# Designing a minibinder against a phage gp6-like head-tail connector protein

The surface that the binder covers on this phage gp6-like head-tail connector protein is largely helical. Along one helix, small glycine, alanine and serine residues lie among larger side chains, and a second helical stretch adds tyrosines and an arginine beside them. The binder is a helical miniprotein of 80 residues.

Target sequence: MAANLETLKSSLRIDGDDDDELLKGYLSAATSYIKQAIGDENSVPGFYETEGVSNLFETAVYALAGSYWYYRTSITSNTVNPVDLVVDSIIGQLRGLYNQKQDEVNDNGN

Starting binder sequence: SRIREAARELLQDKDEELVDRIEDFFDEYGVTDEEFDRDYRNIPSLSAALIALWEIAASDDEDAREEAREIIEAVEELEQ

The two are predicted to dock like this:
Amino acid sequence: MAANLETLKSSLRIDGDDDDELLKGYLSAATSYIKQAIGDENSVPGFYETEGVSNLFETAVYALAGSYWYYRTSITSNTVNPVDLVVDSIIGQLRGLYNQKQDEVNDNGN
Amino acid sequence: SRIREAARELLQDKDEELVDRIEDFFDEYGVTDEEFDRDYRNIPSLSAALIALWEIAASDDEDAREEAREIIEAVEELEQ
Repeated sequence: MAANLETLKSSLRIDGDDDDELLKGYLSAATSYIKQAIGDENSVPGFYETEGVSNLFETAVYALAGSYWYYRTSITSNTVNPVDLVVDSIIGQLRGLYNQKQDEVNDNGN
Repeated sequence: SRIREAARELLQDKDEELVDRIEDFFDEYGVTDEEFDRDYRNIPSLSAALIALWEIAASDDEDAREEAREIIEAVEELEQ
């Protein structure tokens, strides 16, 4: 369910393991960014493991981590990247679900 | 400083001592605000701070990478 290094490497067509630690770092940074944009796990326990959520979350993590790789290793051909639009769309969708789930938690705790 | 602001965003203001540690670490290893702004211009500030730490952790500098990994571990413990 969690984003993994081998899937990221496959999507970027990276065959070796020389950059594994760096790529793990990009996955970590992408995960942190997306979770801060949507909401923390303490307020809605298990949110990112929920079916439907986990697939979109992982898609956003891979897309964002891949963009970090391109920004840090690529030539100057990157400008406005469609990855940003996809990631923003996913964040918006999950933010809505997060707020709905958070309201349900609050109502039940009353 | 841009580095301090990025570190505060990363830690969500939860640990000012760790923000100080990150800023001191970047100063020690020669990462200036100008270089940080230039090199990470296209990356959101909170991600840039963490990516810079990971890039040092992946570097050939044995002492710097060890401390970078310790700082990253502390950041990850706060996110739990």

The binder meets this surface mainly through its fourth helix and the loop leading into it. Each step makes a mutation in the reference, meaning the best design so far, and is judged against it. All structures and outcomes described here are computational predictions, and none has been tested by experiment.

## 1. Glutamate 55 to aspartate

Changing glutamate 55 to aspartate puts the design far behind in the prediction. In the reference, Glu55 extends from the fourth helix to touch the target's Leu22, hydrogen-bond to its Tyr26 and form a salt bridge with its Arg72. The variant cannot be placed on the target with confidence. Aspartate keeps the charge but is one methylene shorter, which suggests that reach matters here.

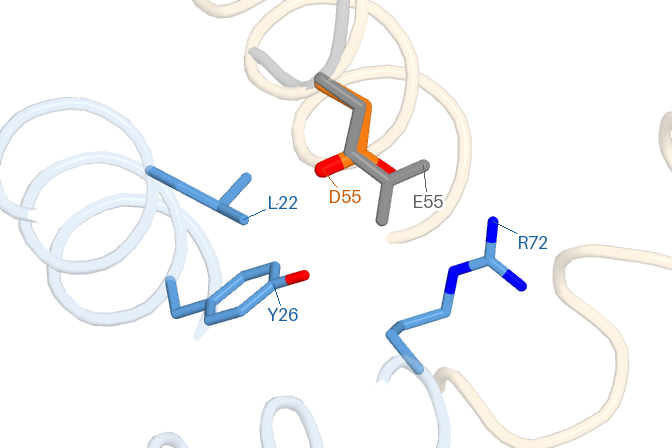
Glutamate 55 (gray) to aspartate (orange), overlaid on the reference pose, with target residues Leu22, Tyr26 and Arg72 in blue. Each close-up shows one of several predicted models, with close polar atoms joined by dashes; the discussion ignores those that don't recur across predictions.

## 2. Leucine 50 to aspartate

Mutating leucine 50 to aspartate leaves the prediction about level, and the reference is retained. Either side chain rests against the target's Ala29. Elsewhere, the binder's Gln12 gains a hydrogen bond to target Gln36, its Glu55 settles against target Tyr26, and its Trp54 exchanges contact with target Glu21 for Ser28. This fourth-helix position apparently need not be hydrophobic, although those adjustments may offset some cost.

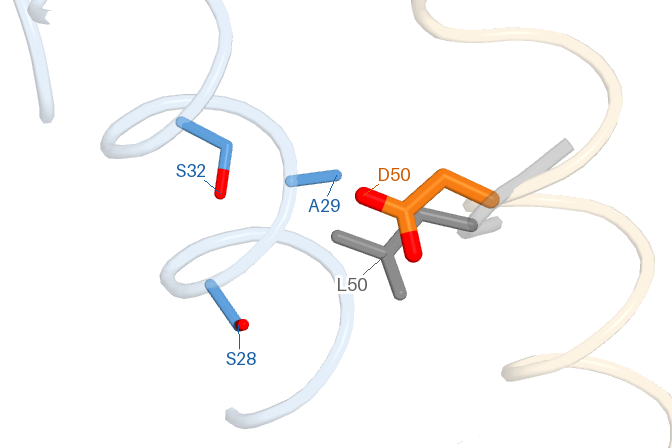
Leucine 50 to aspartate, beside target residues Ser28, Ala29 and Ser32.

## 3. Isoleucine 43 to glutamate

With isoleucine 43 changed to glutamate, the design is far less likely to bind, by the model. Ile43, in the loop before the fourth helix, nestles against the target's Tyr68, Tyr71 and Arg72, whereas the variant has no reliable binding arrangement. A glutamate might seem a natural partner for the arginine, but the tyrosine rings probably favor a nonpolar neighbor.

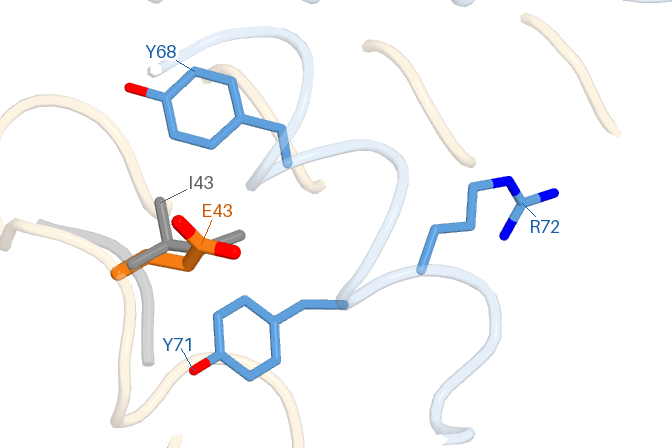
Isoleucine 43 to glutamate, with the target's Tyr68, Tyr71 and Arg72.

## 4. Proline 44 to leucine

The mutation of proline 44 to leucine comes out far behind. Pro44 lies in the same loop, against the target's Tyr33, and with leucine the binder's placement becomes uncertain. Both residues are nonpolar, so the loss may reflect proline's compact ring and its restraint on the backbone.

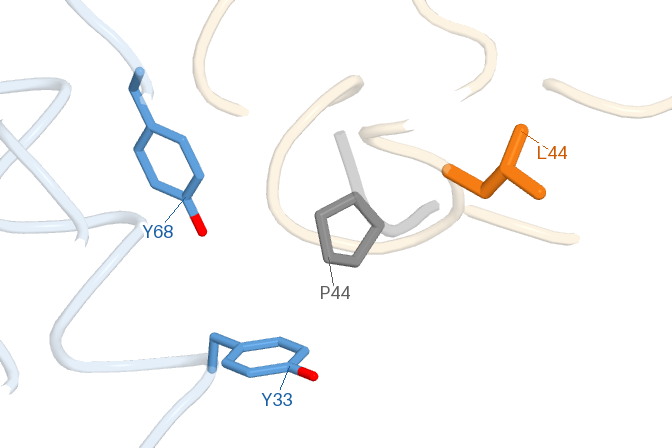
Proline 44 to leucine, superimposed on the reference pose near target Tyr33 and Tyr68.

## 5. Isoleucine 51 to arginine

Predicted binding becomes much less likely on changing isoleucine 51 to arginine. From the fourth helix, Ile51 fits among the target's Tyr26, Ala29 and Tyr68. No dependable complex emerges for arginine, whose long, charged side chain is plausibly hard to accommodate in this largely nonpolar hollow.

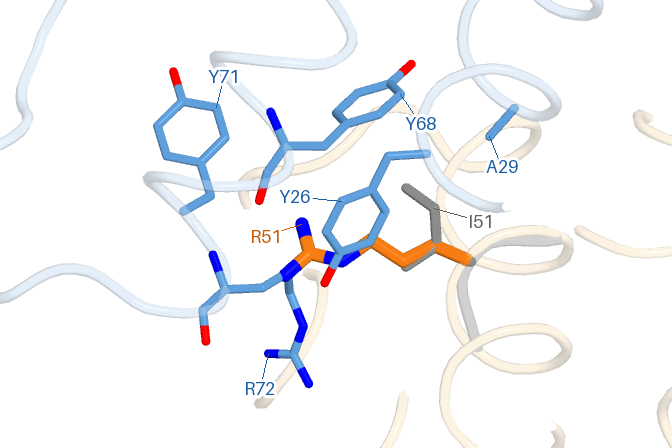
Isoleucine 51 to arginine, overlaid on the reference pose among target Tyr26, Ala29, Tyr68, Tyr71 and Arg72.

## 6. Serine 47 to histidine

Changing serine 47 to histidine leaves the design behind the reference. Ser47, early in the fourth helix, sits against the target's Tyr68 and hydrogen-bonds to it. Histidine can also form hydrogen bonds, but the model no longer positions the binder convincingly, perhaps because the ring needs more room than the site offers.

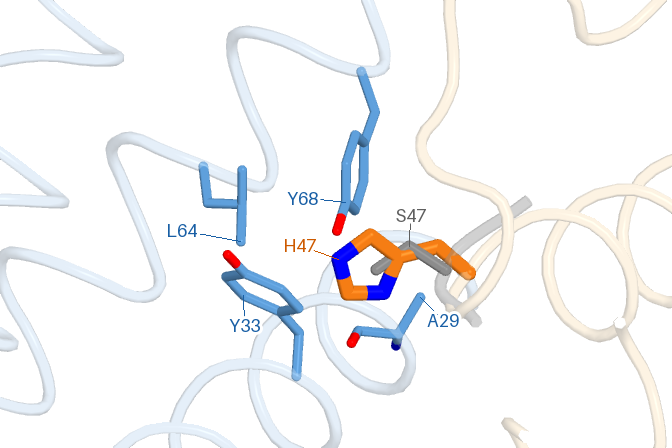
Serine 47 to histidine, with target residues Ala29, Tyr33, Leu64 and Tyr68.

## 7. Proline 44 to arginine

By the model, mutating proline 44 to arginine makes binding less likely. The proline's contact with target Tyr33 gives way to an interface too uncertain to interpret. A charged replacement has now lost ground as well as a nonpolar one, which points toward shape or loop geometry rather than polarity.

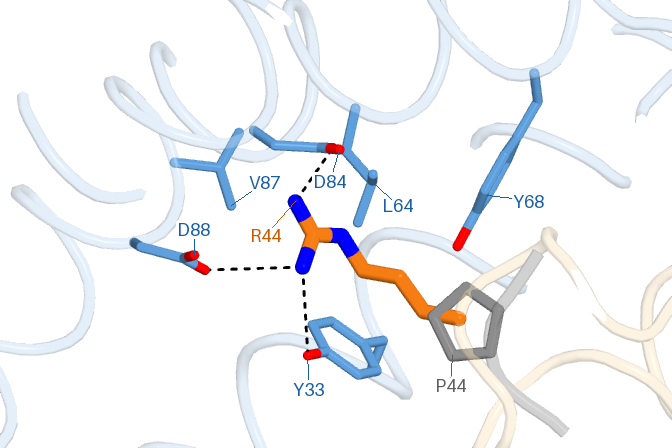
Proline 44 to arginine, shown with the target's Tyr33, Leu64, Tyr68, Asp84, Val87 and Asp88.

## 8. Isoleucine 51 to threonine

The design falls far behind when isoleucine 51 is changed to threonine. Where isoleucine meets the target's Tyr26, Ala29 and Tyr68, threonine yields no trustworthy placement. It keeps the branch at the beta carbon but is smaller and more polar. Taken with the arginine result, this suggests that the hollow needs nonpolar bulk.

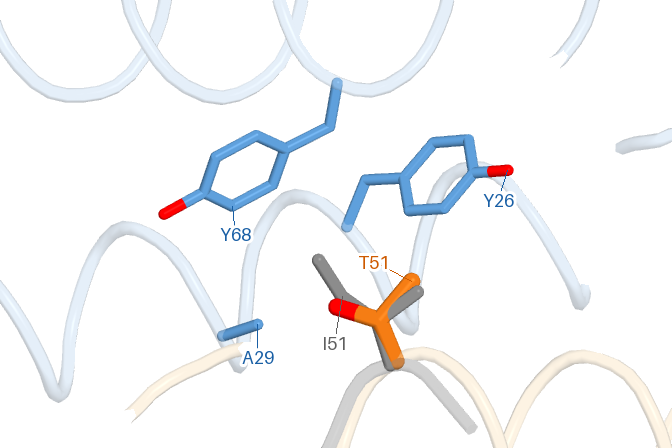
Isoleucine 51 to threonine, beside target Tyr26, Ala29 and Tyr68.

## 9. Leucine 46 to glutamine

The mutation of leucine 46 to glutamine comes out ahead in the prediction, and this variant becomes the reference. At the start of the fourth helix, leucine touches the target's Tyr33 and Gln36, while glutamine keeps only the contact with Tyr33. The contacts do not explain the gain, though an amide may suit this partly polar neighborhood.

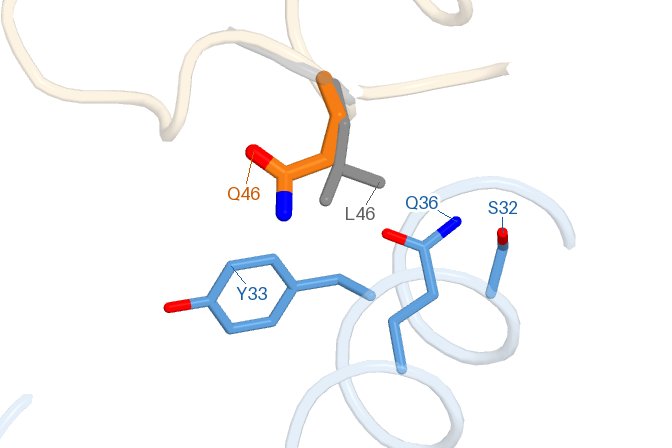
Leucine 46 to glutamine, with target residues Ser32, Tyr33 and Gln36.

## 10. Proline 44 to isoleucine

Changing proline 44 to isoleucine, with Gln46 now in place, sets the design far back in the prediction. Proline rests on the target's Tyr33, but the isoleucine variant finds no convincing position. A branched side chain does not stand in for the ring either, strengthening the inference that this loop depends on proline's geometry.

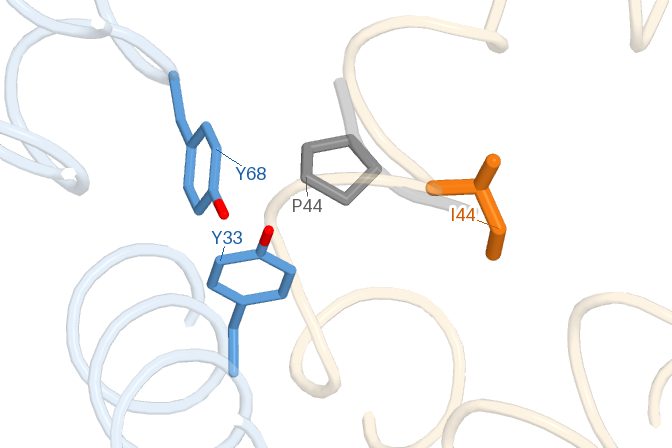
Proline 44 to isoleucine, laid over the reference pose beside target Tyr33 and Tyr68.

## 11. Serine 47 to tyrosine

Mutating serine 47 to tyrosine makes the design far less likely to bind, by the model. Serine's hydroxyl bonds to the target's Tyr68, whereas the variant's contacts cannot be assigned reliably. Tyrosine carries its hydroxyl at the far end of a large ring, which probably prevents the close approach that serine allows.

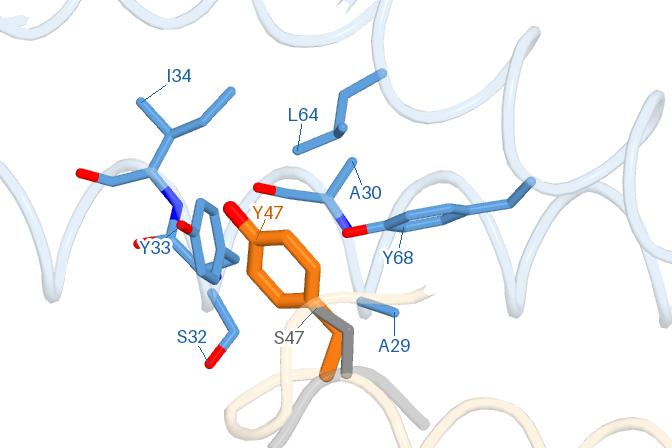
Serine 47 to tyrosine, overlaid on the reference pose, with target residues including Ala29, Tyr33, Leu64 and Tyr68.

## 12. Alanine 58 to phenylalanine

The change of alanine 58 to phenylalanine comes out behind. Near the end of the fourth helix, alanine only grazes the target's Glu21 and Leu22. Phenylalanine lies against both, and the binder's Pro44 gains contact with target Tyr68. These additions do not account for the setback, although covering a charged glutamate with a ring could carry a cost.

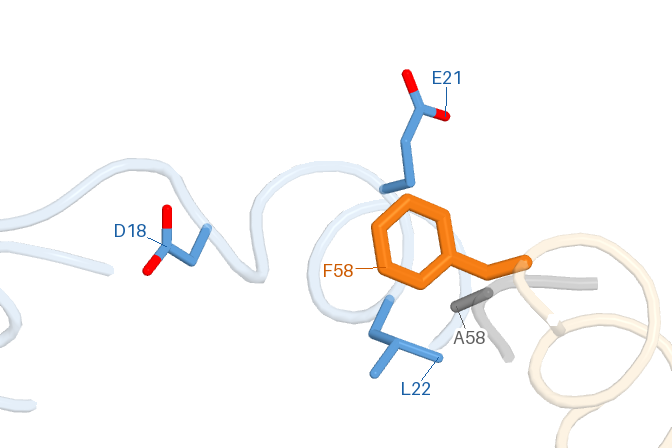
Alanine 58 to phenylalanine, near target Asp18, Glu21 and Leu22.

## 13. Aspartate 13 to asparagine

Changing aspartate 13 to asparagine moves the design ahead in the prediction, and Asn13 joins Gln46 in the reference. Neither side chain makes a consistent contact with the target from this loop after the first helix. Removing a negative charge might help the loop's conformation or ease repulsion from an acidic target, but the contacts offer no explanation.

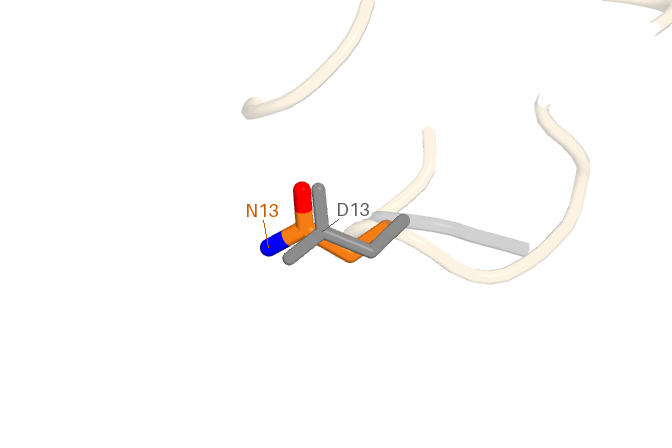
Aspartate 13 to asparagine, with no target residue near enough to be drawn.

## 14. Glutamine 46 to leucine

Returning glutamine 46 to leucine, while keeping Asn13, leaves the design far behind. Glutamine touches only the target's Tyr33, whereas leucine also reaches its Ser32 and Gln36. As in step 9, the model prefers the polar residue despite its narrower footprint, so the extent of contact is a poor guide here.

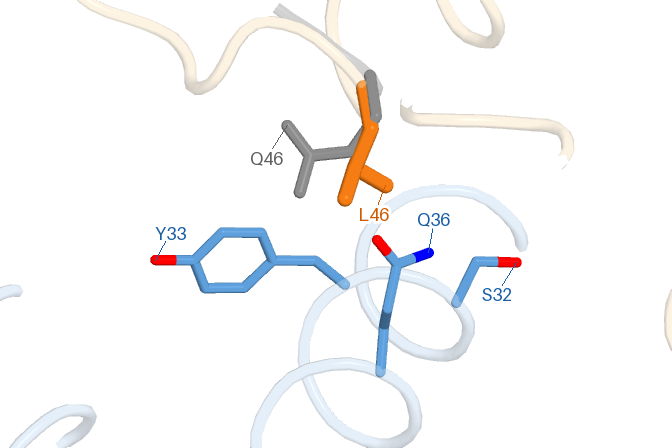
Glutamine 46 to leucine, beside the target's Ser32, Tyr33 and Gln36.

## 15. Serine 47 to methionine

With serine 47 mutated to methionine, predicted binding is much less likely. Serine's hydrogen bond and contact with target Tyr68 disappear, and methionine leans on target Tyr33 instead. The binder's Gln46 gains a hydrogen bond to target Gln36, but the binder's Leu10 and Gln12 lose hold of that residue, and its Ile43 parts from target Tyr71. As with histidine and tyrosine, excess size is the likely problem.

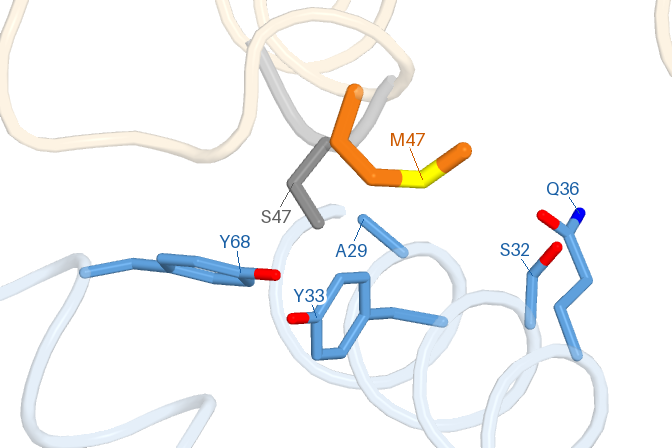
Serine 47 to methionine, with target Ala29, Ser32, Tyr33, Gln36 and Tyr68.

## 16. Leucine 50 to phenylalanine

Mutating leucine 50 to phenylalanine puts the design behind the reference. Leucine touches the target's Ala29, and the ring spreads onto Ser28 and Ser32 as well. The binder's Trp54 loses contact with target Glu21, but that also happens in step 2 without a net penalty. Crowding against the target helix is therefore a more plausible cause.

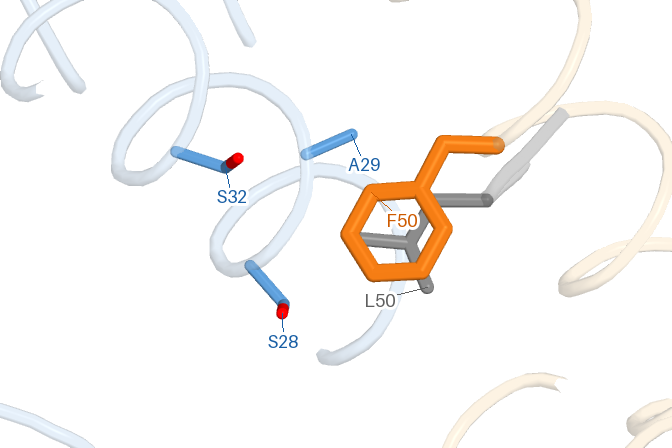
Leucine 50 to phenylalanine, with target residues Ser28, Ala29 and Ser32.

## 17. Glutamate 76 to arginine

The model finds binding less likely after changing glutamate 76 to arginine. Glu76, on the fifth helix, only brushes the target's Ser28, and arginine has no persistent partner on the target. So small a difference in contact leaves the result unexplained, although reversing the charge could disturb the binder's own electrostatics.

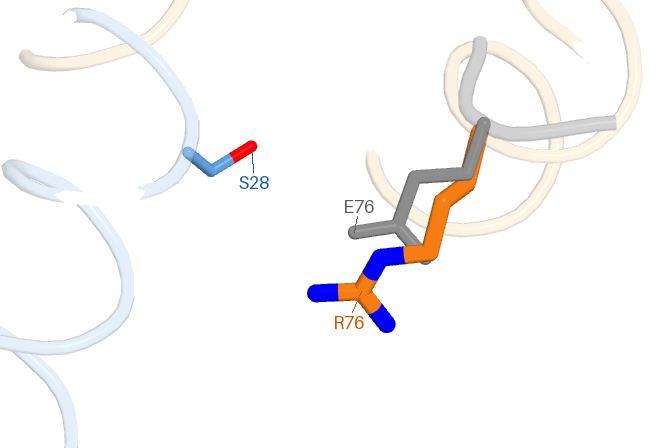
Glutamate 76 to arginine, near the target's Ser28.

## 18. Tryptophan 54 to histidine

The mutation of tryptophan 54 to histidine comes out ahead and is carried into the reference. On the fourth helix, tryptophan lies against the target's Glu21 and Gly25. Histidine hydrogen-bonds to both the backbone and the side chain of Glu21 while touching target Lys24 and Gly25.

The binder's Ser47 also gains a hydrogen bond to the backbone of target Ala29, and its Leu50 and Ala57 reach target Ser28 and Glu21, respectively. In exchange, hydrogen bonds from binder Tyr40 to target Arg72 and from binder Glu55 to target Tyr26 are lost, as is the salt bridge from binder Arg69 to target Glu21. The smaller, polar ring seems to suit this charged patch and may let the helix sit closer.

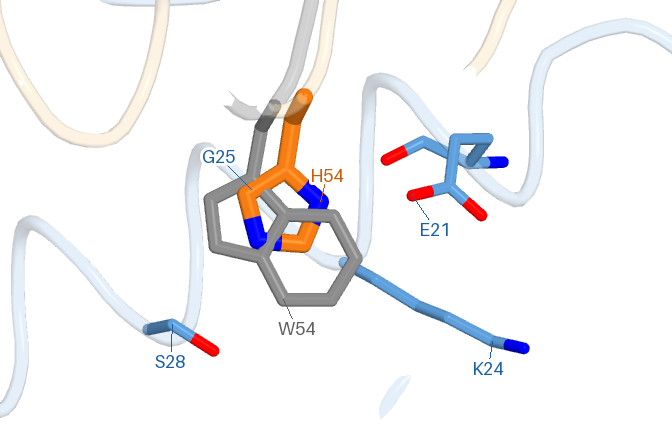
Tryptophan 54 to histidine, with target Glu21, Lys24, Gly25 and Ser28.

## The resulting design

The best design overall carries Asn13, Gln46 and His54. It comes out far ahead of the starting binder in the prediction, and its interface is modelled with confidence.

Final binder sequence: SRIREAARELLQNKDEELVDRIEDFFDEYGVTDEEFDRDYRNIPSQSAALIALHEIAASDDEDAREEAREIIEAVEELEQ

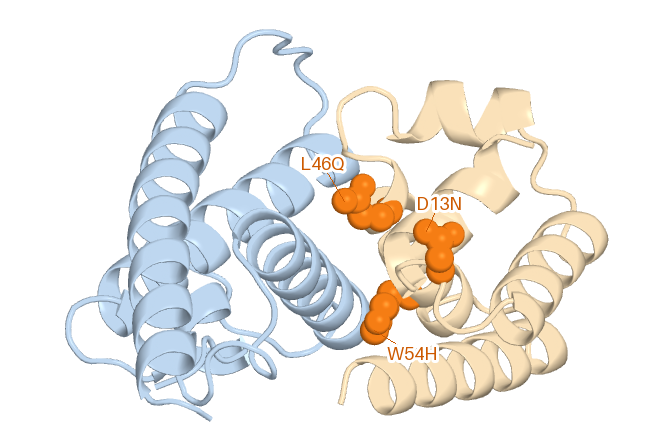
The whole final complex, with the target in pale blue, the binder in pale orange and the side chains that differ from the start as orange spheres.

## What this target wants from a binder

The predictions favor a closely fitted nonpolar center, with binder Ile43 against the target's Tyr68, Tyr71 and Arg72, and binder Ile51 among its Tyr26, Ala29 and Tyr68. Between these isoleucines, they favor proline at position 44 and a small hydrogen-bonding serine at 47. Position 55 appears to need glutamate's length, probably to reach target Arg72.

Around that center, the model prefers polar side chains: glutamine at binder position 46, beside target Tyr33, and histidine at 54, bonded to target Glu21. It also prefers asparagine to aspartate at binder position 13, without any steady contact to explain why. Position 50 accepts either leucine or aspartate.

In the binder, the predictions argue against polar or charged replacements for the central isoleucines, loss of the loop proline, a shorter acid at 55 and arginine at 76. They also disfavor added bulk at 47, 50 and 58, even where a larger side chain touches more of the target.